Reworking a minibinder against bacterial aspartate 1-decarboxylase, one variant at a time

The target is aspartate 1-decarboxylase from bacteria.

Target sequence: MLKRMCTAKIANAYITKAELHYEGSCGIDAGVLEASGILPYEMVLIANVTNGRRFETYTIPEPAGSGAFCLYGGAAHMGAPGDEIIIMAYGYLNEGEVAKFKAPKVVRLAAKNKLP

Starting binder sequence: GEEVFEEIRELLREALKDAPGAEEQADYVASRMRKYVEEGESLKVYLIDERRRPSIIELPPDAREVLELLRRALRRLKEEGRPPRVIHIRPVNN

A model of the two together, with the target as the first chain:
Amino acid sequence: MLKRMCTAKIANAYITKAELHYEGSCGIDAGVLEASGILPYEMVLIANVTNGRRFETYTIPEPAGSGAFCLYGGAAHMGAPGDEIIIMAYGYLNEGEVAKFKAPKVVRLAAKNKLP
Amino acid sequence: GEEVFEEIRELLREALKDAPGAEEQADYVASRMRKYVEEGESLKVYLIDERRRPSIIELPPDAREVLELLRRALRRLKEEGRPPRVIHIRPVNN
Repeated sequence: MLKRMCTAKIANAYITKAELHYEGSCGIDAGVLEASGILPYEMVLIANVTNGRRFETYTIPEPAGSGAFCLYGGAAHMGAPGDEIIIMAYGYLNEGEVAKFKAPKVVRLAAKNKLP
Repeated sequence: GEEVFEEIRELLREALKDAPGAEEQADYVASRMRKYVEEGESLKVYLIDERRRPSIIELPPDAREVLELLRRALRRLKEEGRPPRVIHIRPVNN
């Protein structure tokens, strides 16, 4: 039996760009993706703390060090620059993995979406 | 040592020269590659073009091999008209 577990979380992130005329995705500073362990193209749940919306999309890397957090395409309807978001990845863990699972890997960003 | 990682940094700067924030991104990625190589970690590298198409390579924890393999991959992408705009890296193991 597989359990769907929250494996990674990016907290205290702020949207820097919303662009409707582009392929749907969430652009994330590649350094933050690296730190969180979230893969390029991985499906994530995004909770907009500012407006209360929740949606899923896949990630794409943005230039490392840029602080970029971008909503593209249809996702651009789900938030605006300046909104605070939480990004959560999940995995399907077997019994052995669940037994060893302690907590999601959390990356809590500093000002301007910088790694602490 | 130091000379090889400087060559890697310069290679990445040239490959990313037309991308936004090219120098900052190249310096960051080179610094991270150095860290992983010095720690003995193999790397998975995503070379992502303007149309979001990835070219993925694995690099051993050897500075000379990193330089050679990156040079080959970047040359091939340039010949295909697919220079990277974003480079993402992570360790291969778990």

Everything below, structures and outcomes alike, is computed: each result is a predicted shift in binding, and nobody has measured any of it at the bench.

The first variant makes two swaps on the binder's strands, I48F and R90L. Summary for I48F with R90L: a predicted improvement. In the starting design, I48 lies against the target's P61 and R90 against its L39. F48 keeps P61 and also reaches the target's Y41, while L90 has only a marginal contact with L39. The binder's R52 also picks up a salt bridge with the target's E62. A likely reason is that a flat aromatic ring suits a patch made of proline and tyrosine, though the two swaps were not tested apart. Both are carried forward, so the best design so far now has F48 and L90.

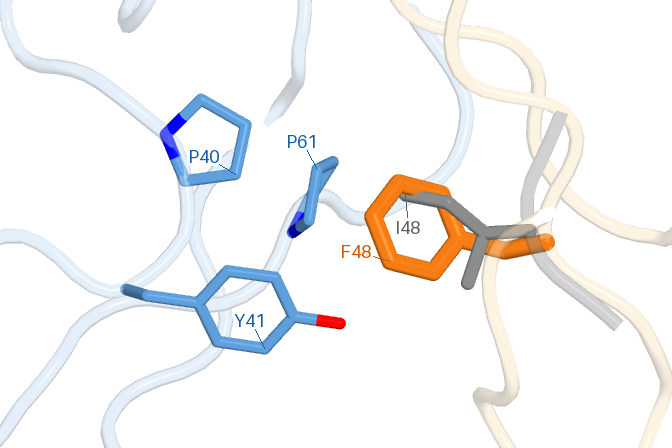
Close-up of I48F, with the old side chain in gray, the new one in orange and the target's P40, Y41 and P61 in blue. These views use one predicted model apiece and draw its polar contacts as dashes; the discussion ignores those that don't recur across predictions.

Next come Y28G, on the binder's second helix, and L90F, on its third strand. Mutant Y28G/L90F; target binding is predicted to be greatly diminished. In the best design so far, Y28 sits against the target's G31 and A64 and hydrogen-bonds to its E34. Glycine has no side chain to do either job, which probably hurts. The model can't place this variant on the target with any certainty, so there are no new contacts to read, and the share owed to L90F is unknown. Neither swap is kept.

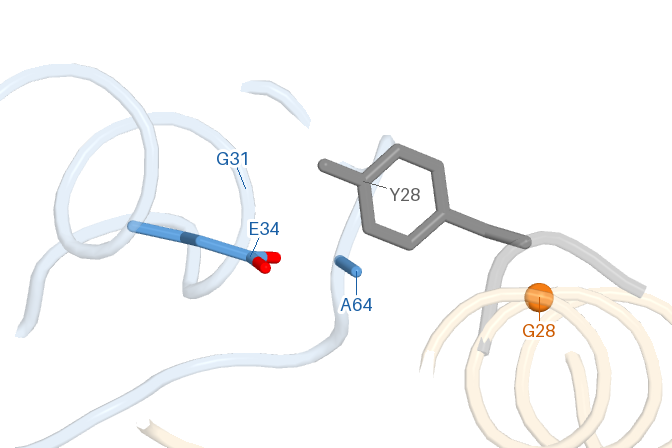
Close-up of Y28G, with the target's G31, E34 and A64.

The next variant pairs Y36H, on helix 2, with R52Q, on strand 2. Curator note: with Y36H and R52Q in place, the binder plausibly binds the target about the same, as far as the prediction goes. H36 keeps the hydrogen bond to the target's E34 but no longer rests against it. Q52 still lies against Y22 and I60 of the target, but loses the arginine's hydrogen bonds and its salt bridge with E62. The binder's R85 now forms a salt bridge with that same E62, which may make up for part of the loss. The best design so far stays as it was.

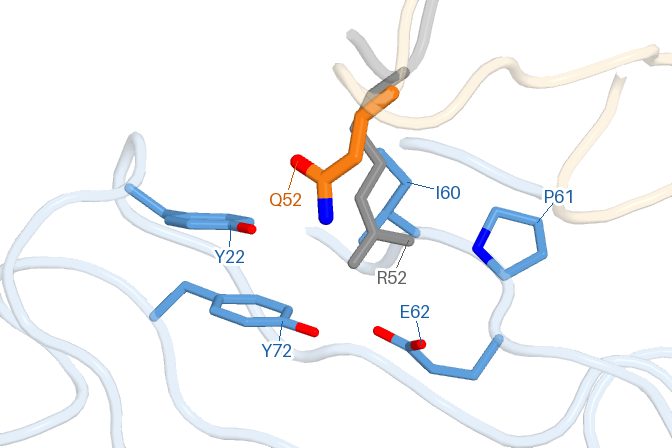
Close-up of R52Q, with the target's Y22, I60, P61, E62 and Y72.

Three swaps go in together here: Q25M and Y28F on helix 2, and R52E on strand 2. Binding after Q25M, Y28F and R52E is predicted to be far weaker. Before the change, Q25 lies against the target's P63, Y28 bonds to E34, and R52 pairs with E62. Putting a glutamate at 52 sets a negative charge where the target already has one, and repulsion is a plausible part of the trouble. The predicted pose is too uncertain to show what each swap does, so the blame can't be divided. All three are dropped.

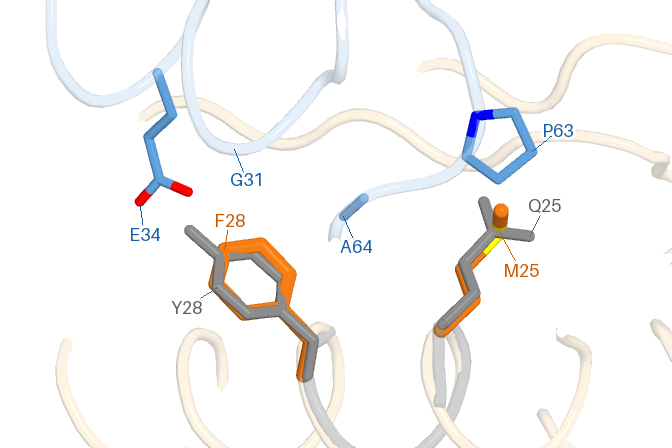
Close-up of Y28F and Q25M, with the variant laid onto the earlier design's pose and the target's G31, E34, P63 and A64 shown.

Now G21H, in the loop just before helix 2, together with E68R on helix 3. Should G21H and E68R be adopted, the target is expected to be held more tightly. G21 has no steady contact with the target, whereas H21 settles against P63 and S66. The neighboring P20 of the binder also comes to lie against P63. Position 68 touches nothing on the target before or after. The likeliest reading is that histidine fills space that glycine left empty, although a less direct effect of R68 can't be excluded. Both swaps join the best design so far.

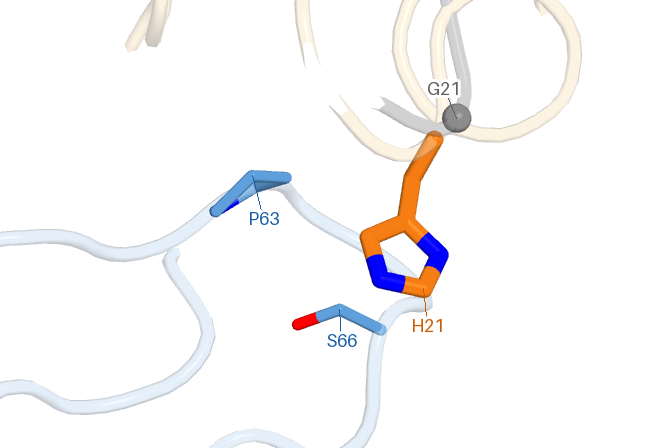
Close-up of G21H, with the target's P63 and S66.

The following variant has R32M on helix 2 and R85Y on strand 3. Summary for R32M with R85Y: a predicted setback. R32 both lies against the target's E34 and forms a salt bridge with it. M32 keeps the first and, having no charge, can't keep the second. Position 85 has no steady contact with the target in either version. Elsewhere, the binder's E24 loses its salt bridge with the target's K114, and R52 loses a hydrogen bond to Y22. The missing charge at 32 is a reasonable suspect, not a proven one. Neither swap is carried forward.

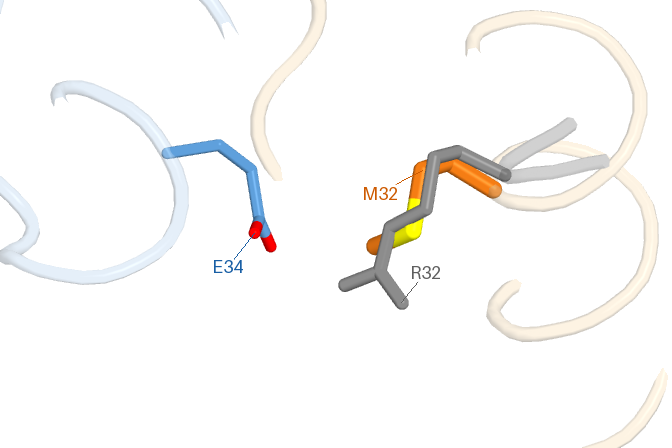
Close-up of R32M, with the target's E34.

Another triple: R32I on helix 2, with R52I and P54K on strand 2. Mutant R32I/R52I/P54K; target binding is predicted to be greatly diminished. R32 and R52 are the binder's partners for the target's E34 and E62, and P54 rests against Y41. Isoleucine can't form a salt bridge, so two charge pairings are given up at once, which probably matters. The pose is again too unsure to trace individual contacts, and the part played by P54K stays open. The best design so far is unchanged.

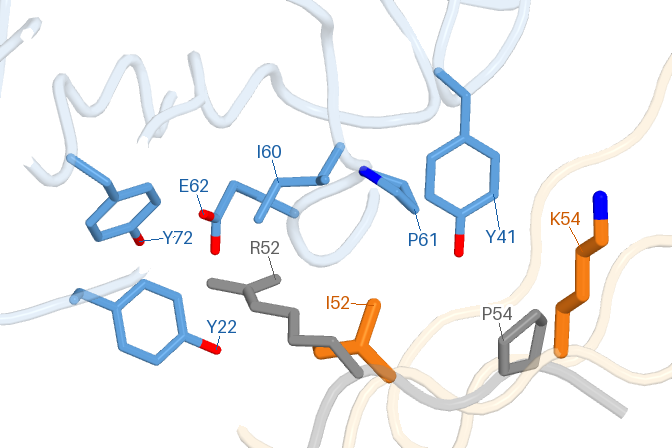
Close-up of R52I and P54K, with the target's Y22, Y41, I60, P61, E62 and Y72.

This one combines R32K on helix 2, F48H on strand 1 and V86F on strand 3. Curator note: with R32K, F48H and V86F in place, the binder plausibly binds the target much worse, by prediction. Lysine keeps the positive charge at 32, so loss of charge is not the explanation there. F48 lies against the target's P61, and V86 against P61, E62 and P63. Histidine is smaller and more polar than phenylalanine, and phenylalanine is much bulkier than valine, so either swap could disturb that patch. With no dependable pose, the contacts don't say which one does. All three are left out.

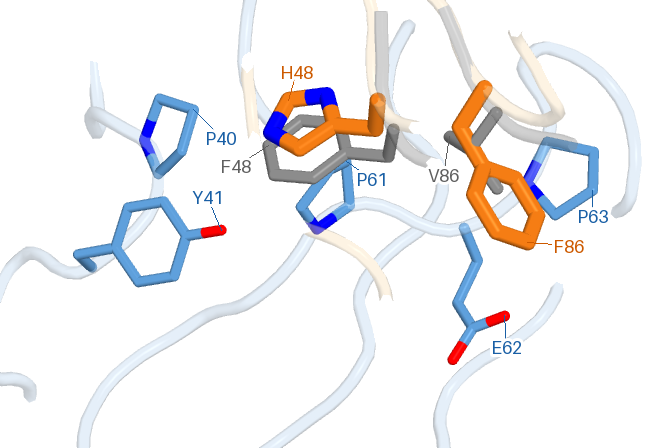
Close-up of V86F and F48H, with the target's P40, Y41, P61, E62 and P63.

Two strand positions change next, R52W and L90E. Binding after R52W and L90E is predicted to be far weaker. W52 still hydrogen-bonds to the target's Y22 and rests against I60 and P61, but the salt bridge with E62 is gone, since tryptophan carries no charge. E90 has only a marginal contact with the target's L39, where L90 had a firmer one. The binder's Y28 also loses its hydrogen bond to E34, and Y46 comes away from P40. Losing the positive charge at 52 probably contributes, but L90E may too. The earlier residues stay.

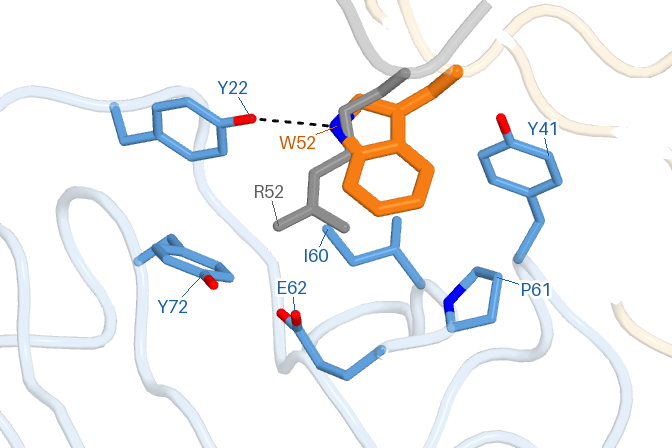
Close-up of R52W, with the target's Y22, Y41, I60, P61, E62 and Y72.

Here the swaps are P20E in the loop before helix 2, and H88Y and L90R on strand 3. Should P20E, H88Y and L90R be adopted, the target is expected to be held more tightly. Y88 keeps every neighbor H88 had (A30, L33, E34, P40 and P61 of the target) and adds a hydrogen bond to the backbone of I38. R90, which restores the starting residue, still lies against L39. E20 nearly loses touch with P63. Tyrosine offers both a ring and a hydroxyl, so Y88 is the most visible candidate for the gain, but the three were never separated. All three go into the best design so far.

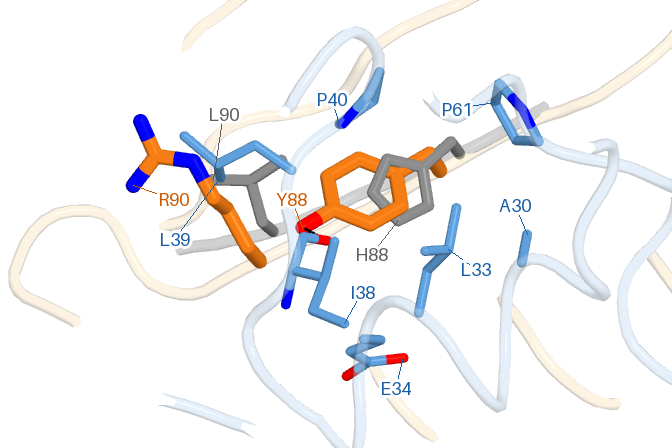
Close-up of H88Y and L90R, with the target's A30, L33, E34, I38, L39, P40 and P61.

The next pair is R53E, on strand 2, and E65R, on helix 3. Summary for R53E with E65R: a neutral change, by prediction. Neither position has a steady contact with the target before or after, so even reversing the charge at both leaves the interface as it was. The swaps are not carried forward.

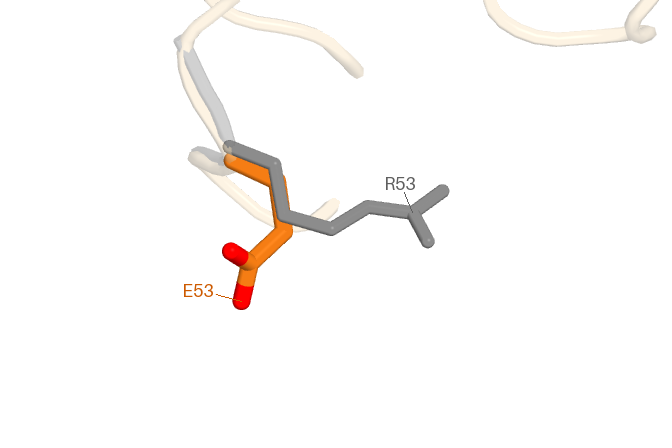
Close-up of R53E, where no target residue is close enough to be drawn.

S42G, in a loop, is tried with L47F, on strand 1. Mutant S42G/L47F; target binding is predicted to be preserved. Both residues sit away from the target. The binder's R32 no longer rests against E34 in this model, yet the overall prediction hardly moves, and the contacts don't explain why. The best design so far keeps S42 and L47.

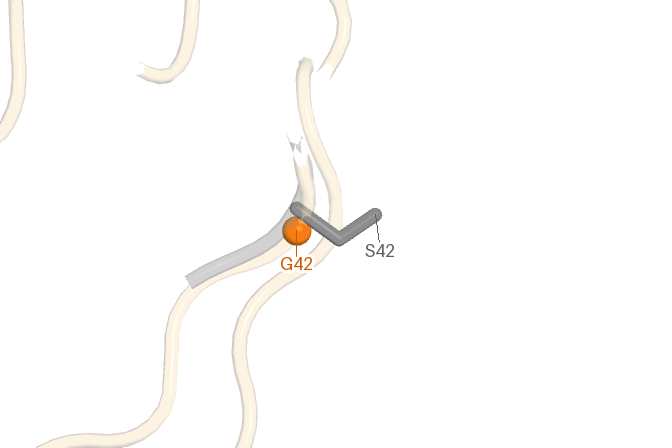
Close-up of S42G, where no target residue is close enough to be drawn.

L47F returns, this time with L69K on helix 3. Curator note: with L47F and L69K in place, the binder plausibly binds the target the same, again by prediction. Neither side chain meets the target in either version, which fits the flat result. Neither is adopted.

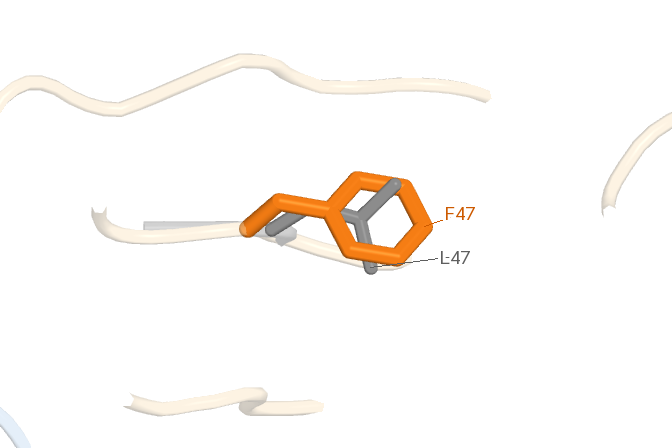
Close-up of L47F, where no target residue is close enough to be drawn.

Three more swaps follow: E7R on helix 1, L59F on strand 2 and E65R on helix 3. Binding after E7R, L59F and E65R is predicted to be the same. None of the three positions touches the target. The binder's E24 does lose its salt bridge with K114, so that pairing may count for little by itself. The best design so far stands.

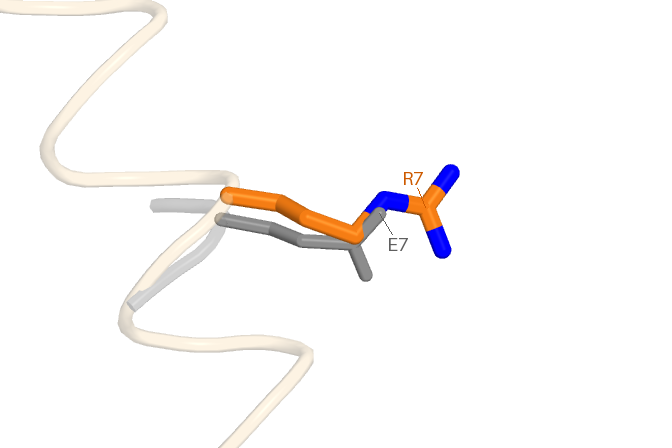
Close-up of E7R, where no target residue is close enough to be drawn.

Back at the interface, F48L on strand 1 is combined with R90K on strand 3. Should F48L and R90K be adopted, the target is expected to be held far more weakly. F48 rests against the target's P40, Y41 and P61, while L48 keeps only P61. K90 holds on to L39 much as R90 did. The binder's Y88 also loses its hydrogen bond to the backbone of I38. Leucine is smaller than phenylalanine and has no ring, which probably accounts for some of the drop, though R90K isn't cleared. F48 and R90 stay.

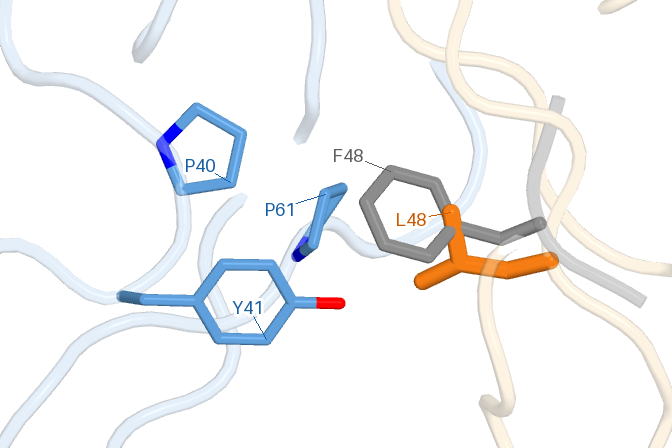
Close-up of F48L, with the target's P40, Y41 and P61.

Y28F, on helix 2, now comes with V86L, on strand 3. Summary for Y28F with V86L: a large predicted setback. F28 still lies against G31 and A64 of the target and even gains G65 and L115. What it lacks is the hydroxyl, and with it go the hydrogen bonds to E34 and to the backbone of G31. L86 keeps the same neighbors as V86. That points toward the lost hydrogen bonding, but V86L was not tested alone. Neither swap is kept.

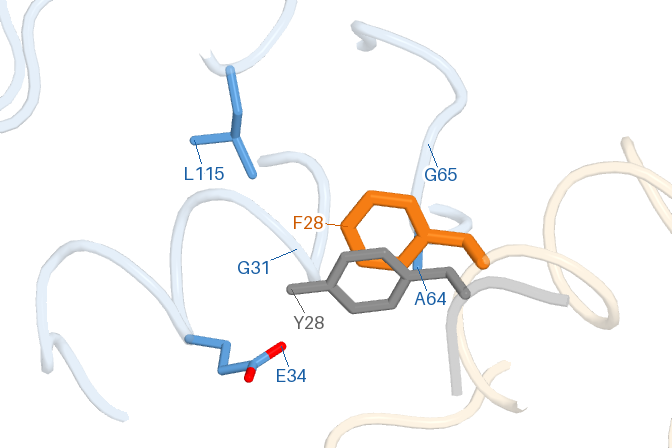
Close-up of Y28F, with the target's G31, E34, A64, G65 and L115.

The next variant makes H21T, in the loop before helix 2, and R52A, on strand 2. Mutant H21T/R52A; target binding is predicted to be greatly diminished. T21 has only slight contact with P63 and S66, and A52 has little left beyond a graze of Y41. The binder's R85 forms a salt bridge with E62, but that evidently doesn't compensate. Alanine is too short and too plain to replace arginine's contacts, a likely cause, with H21T perhaps adding to it. Both are dropped.

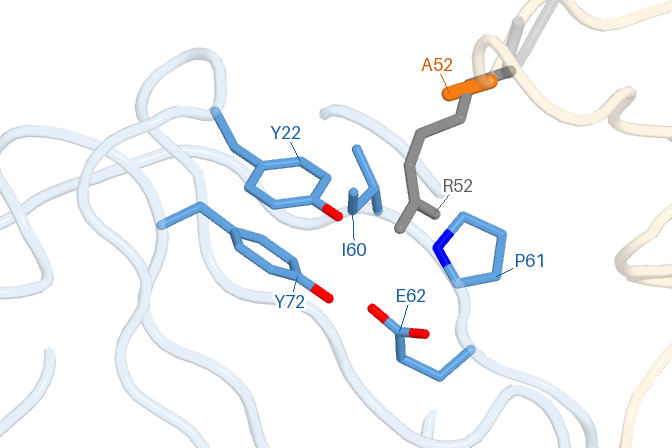
Close-up of R52A, with the target's Y22, I60, P61, E62 and Y72.

Last are K44I, on strand 1, and A63P, on helix 3. Curator note: with K44I and A63P in place, the binder plausibly binds the target the same, as predicted. Neither position has a steady contact with the target in either version, so there is little for the swaps to change at the interface. They are not carried forward.

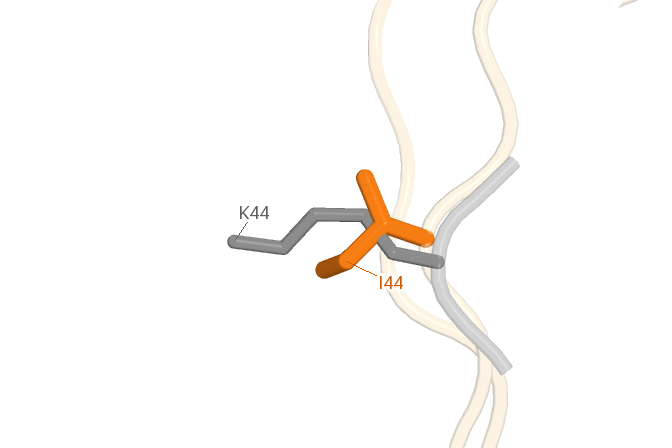
Close-up of K44I, where no target residue is close enough to be drawn.

The overall best is therefore the design with P20E, H88Y and L90R added to the earlier gains. Relative to the start it carries P20E, G21H, I48F, E68R and H88Y, with R90 back in place, and it is predicted to bind far better than the starting design.

Final binder sequence: GEEVFEEIRELLREALKDAEHAEEQADYVASRMRKYVEEGESLKVYLFDERRRPSIIELPPDAREVLRLLRRALRRLKEEGRPPRVIYIRPVNN

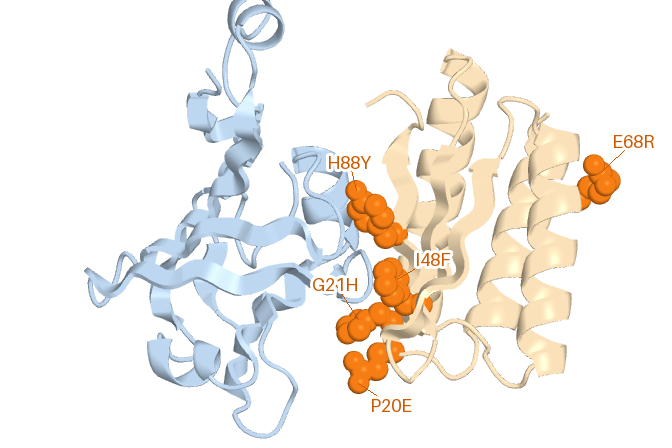
The whole final complex, with the target in pale blue, the binder in pale orange and the side chains that differ from the start as orange spheres.

So what does this target want from a binder? The predictions favor positive charge facing its two acidic residues, E34 and E62. At 32, arginine is the safest choice: methionine came out worse, and isoleucine and lysine appeared only in combinations that did far worse. At 52, arginine does the most, and glutamine was tolerated alongside Y36H. Glutamate, isoleucine, tryptophan and alanine all sat in variants that fell badly.

Around P40, Y41 and P61, the predictions favor phenylalanine at 48 over isoleucine, leucine or histidine, and tyrosine at 88 over histidine, always with the caveat that other swaps came along. Tyrosine at 28 looks valuable for its ring and its hydroxyl together, since neither glycine nor phenylalanine held up in the company they were tried in. Valine at 86 is best left alone, as both larger replacements went with heavy losses. Histidine at 21 seems a useful filler against P63 and S66. Position 90 is less clear: arginine and leucine both appear in improved designs, while phenylalanine, glutamate and lysine appear only in poor ones.

Swaps at positions that never meet the target, such as 44, 47, 53 and 65, mostly leave the prediction flat, so effort is better spent at the contact face. Above all, avoid stripping charge or hydroxyls from residues that already pair with the target.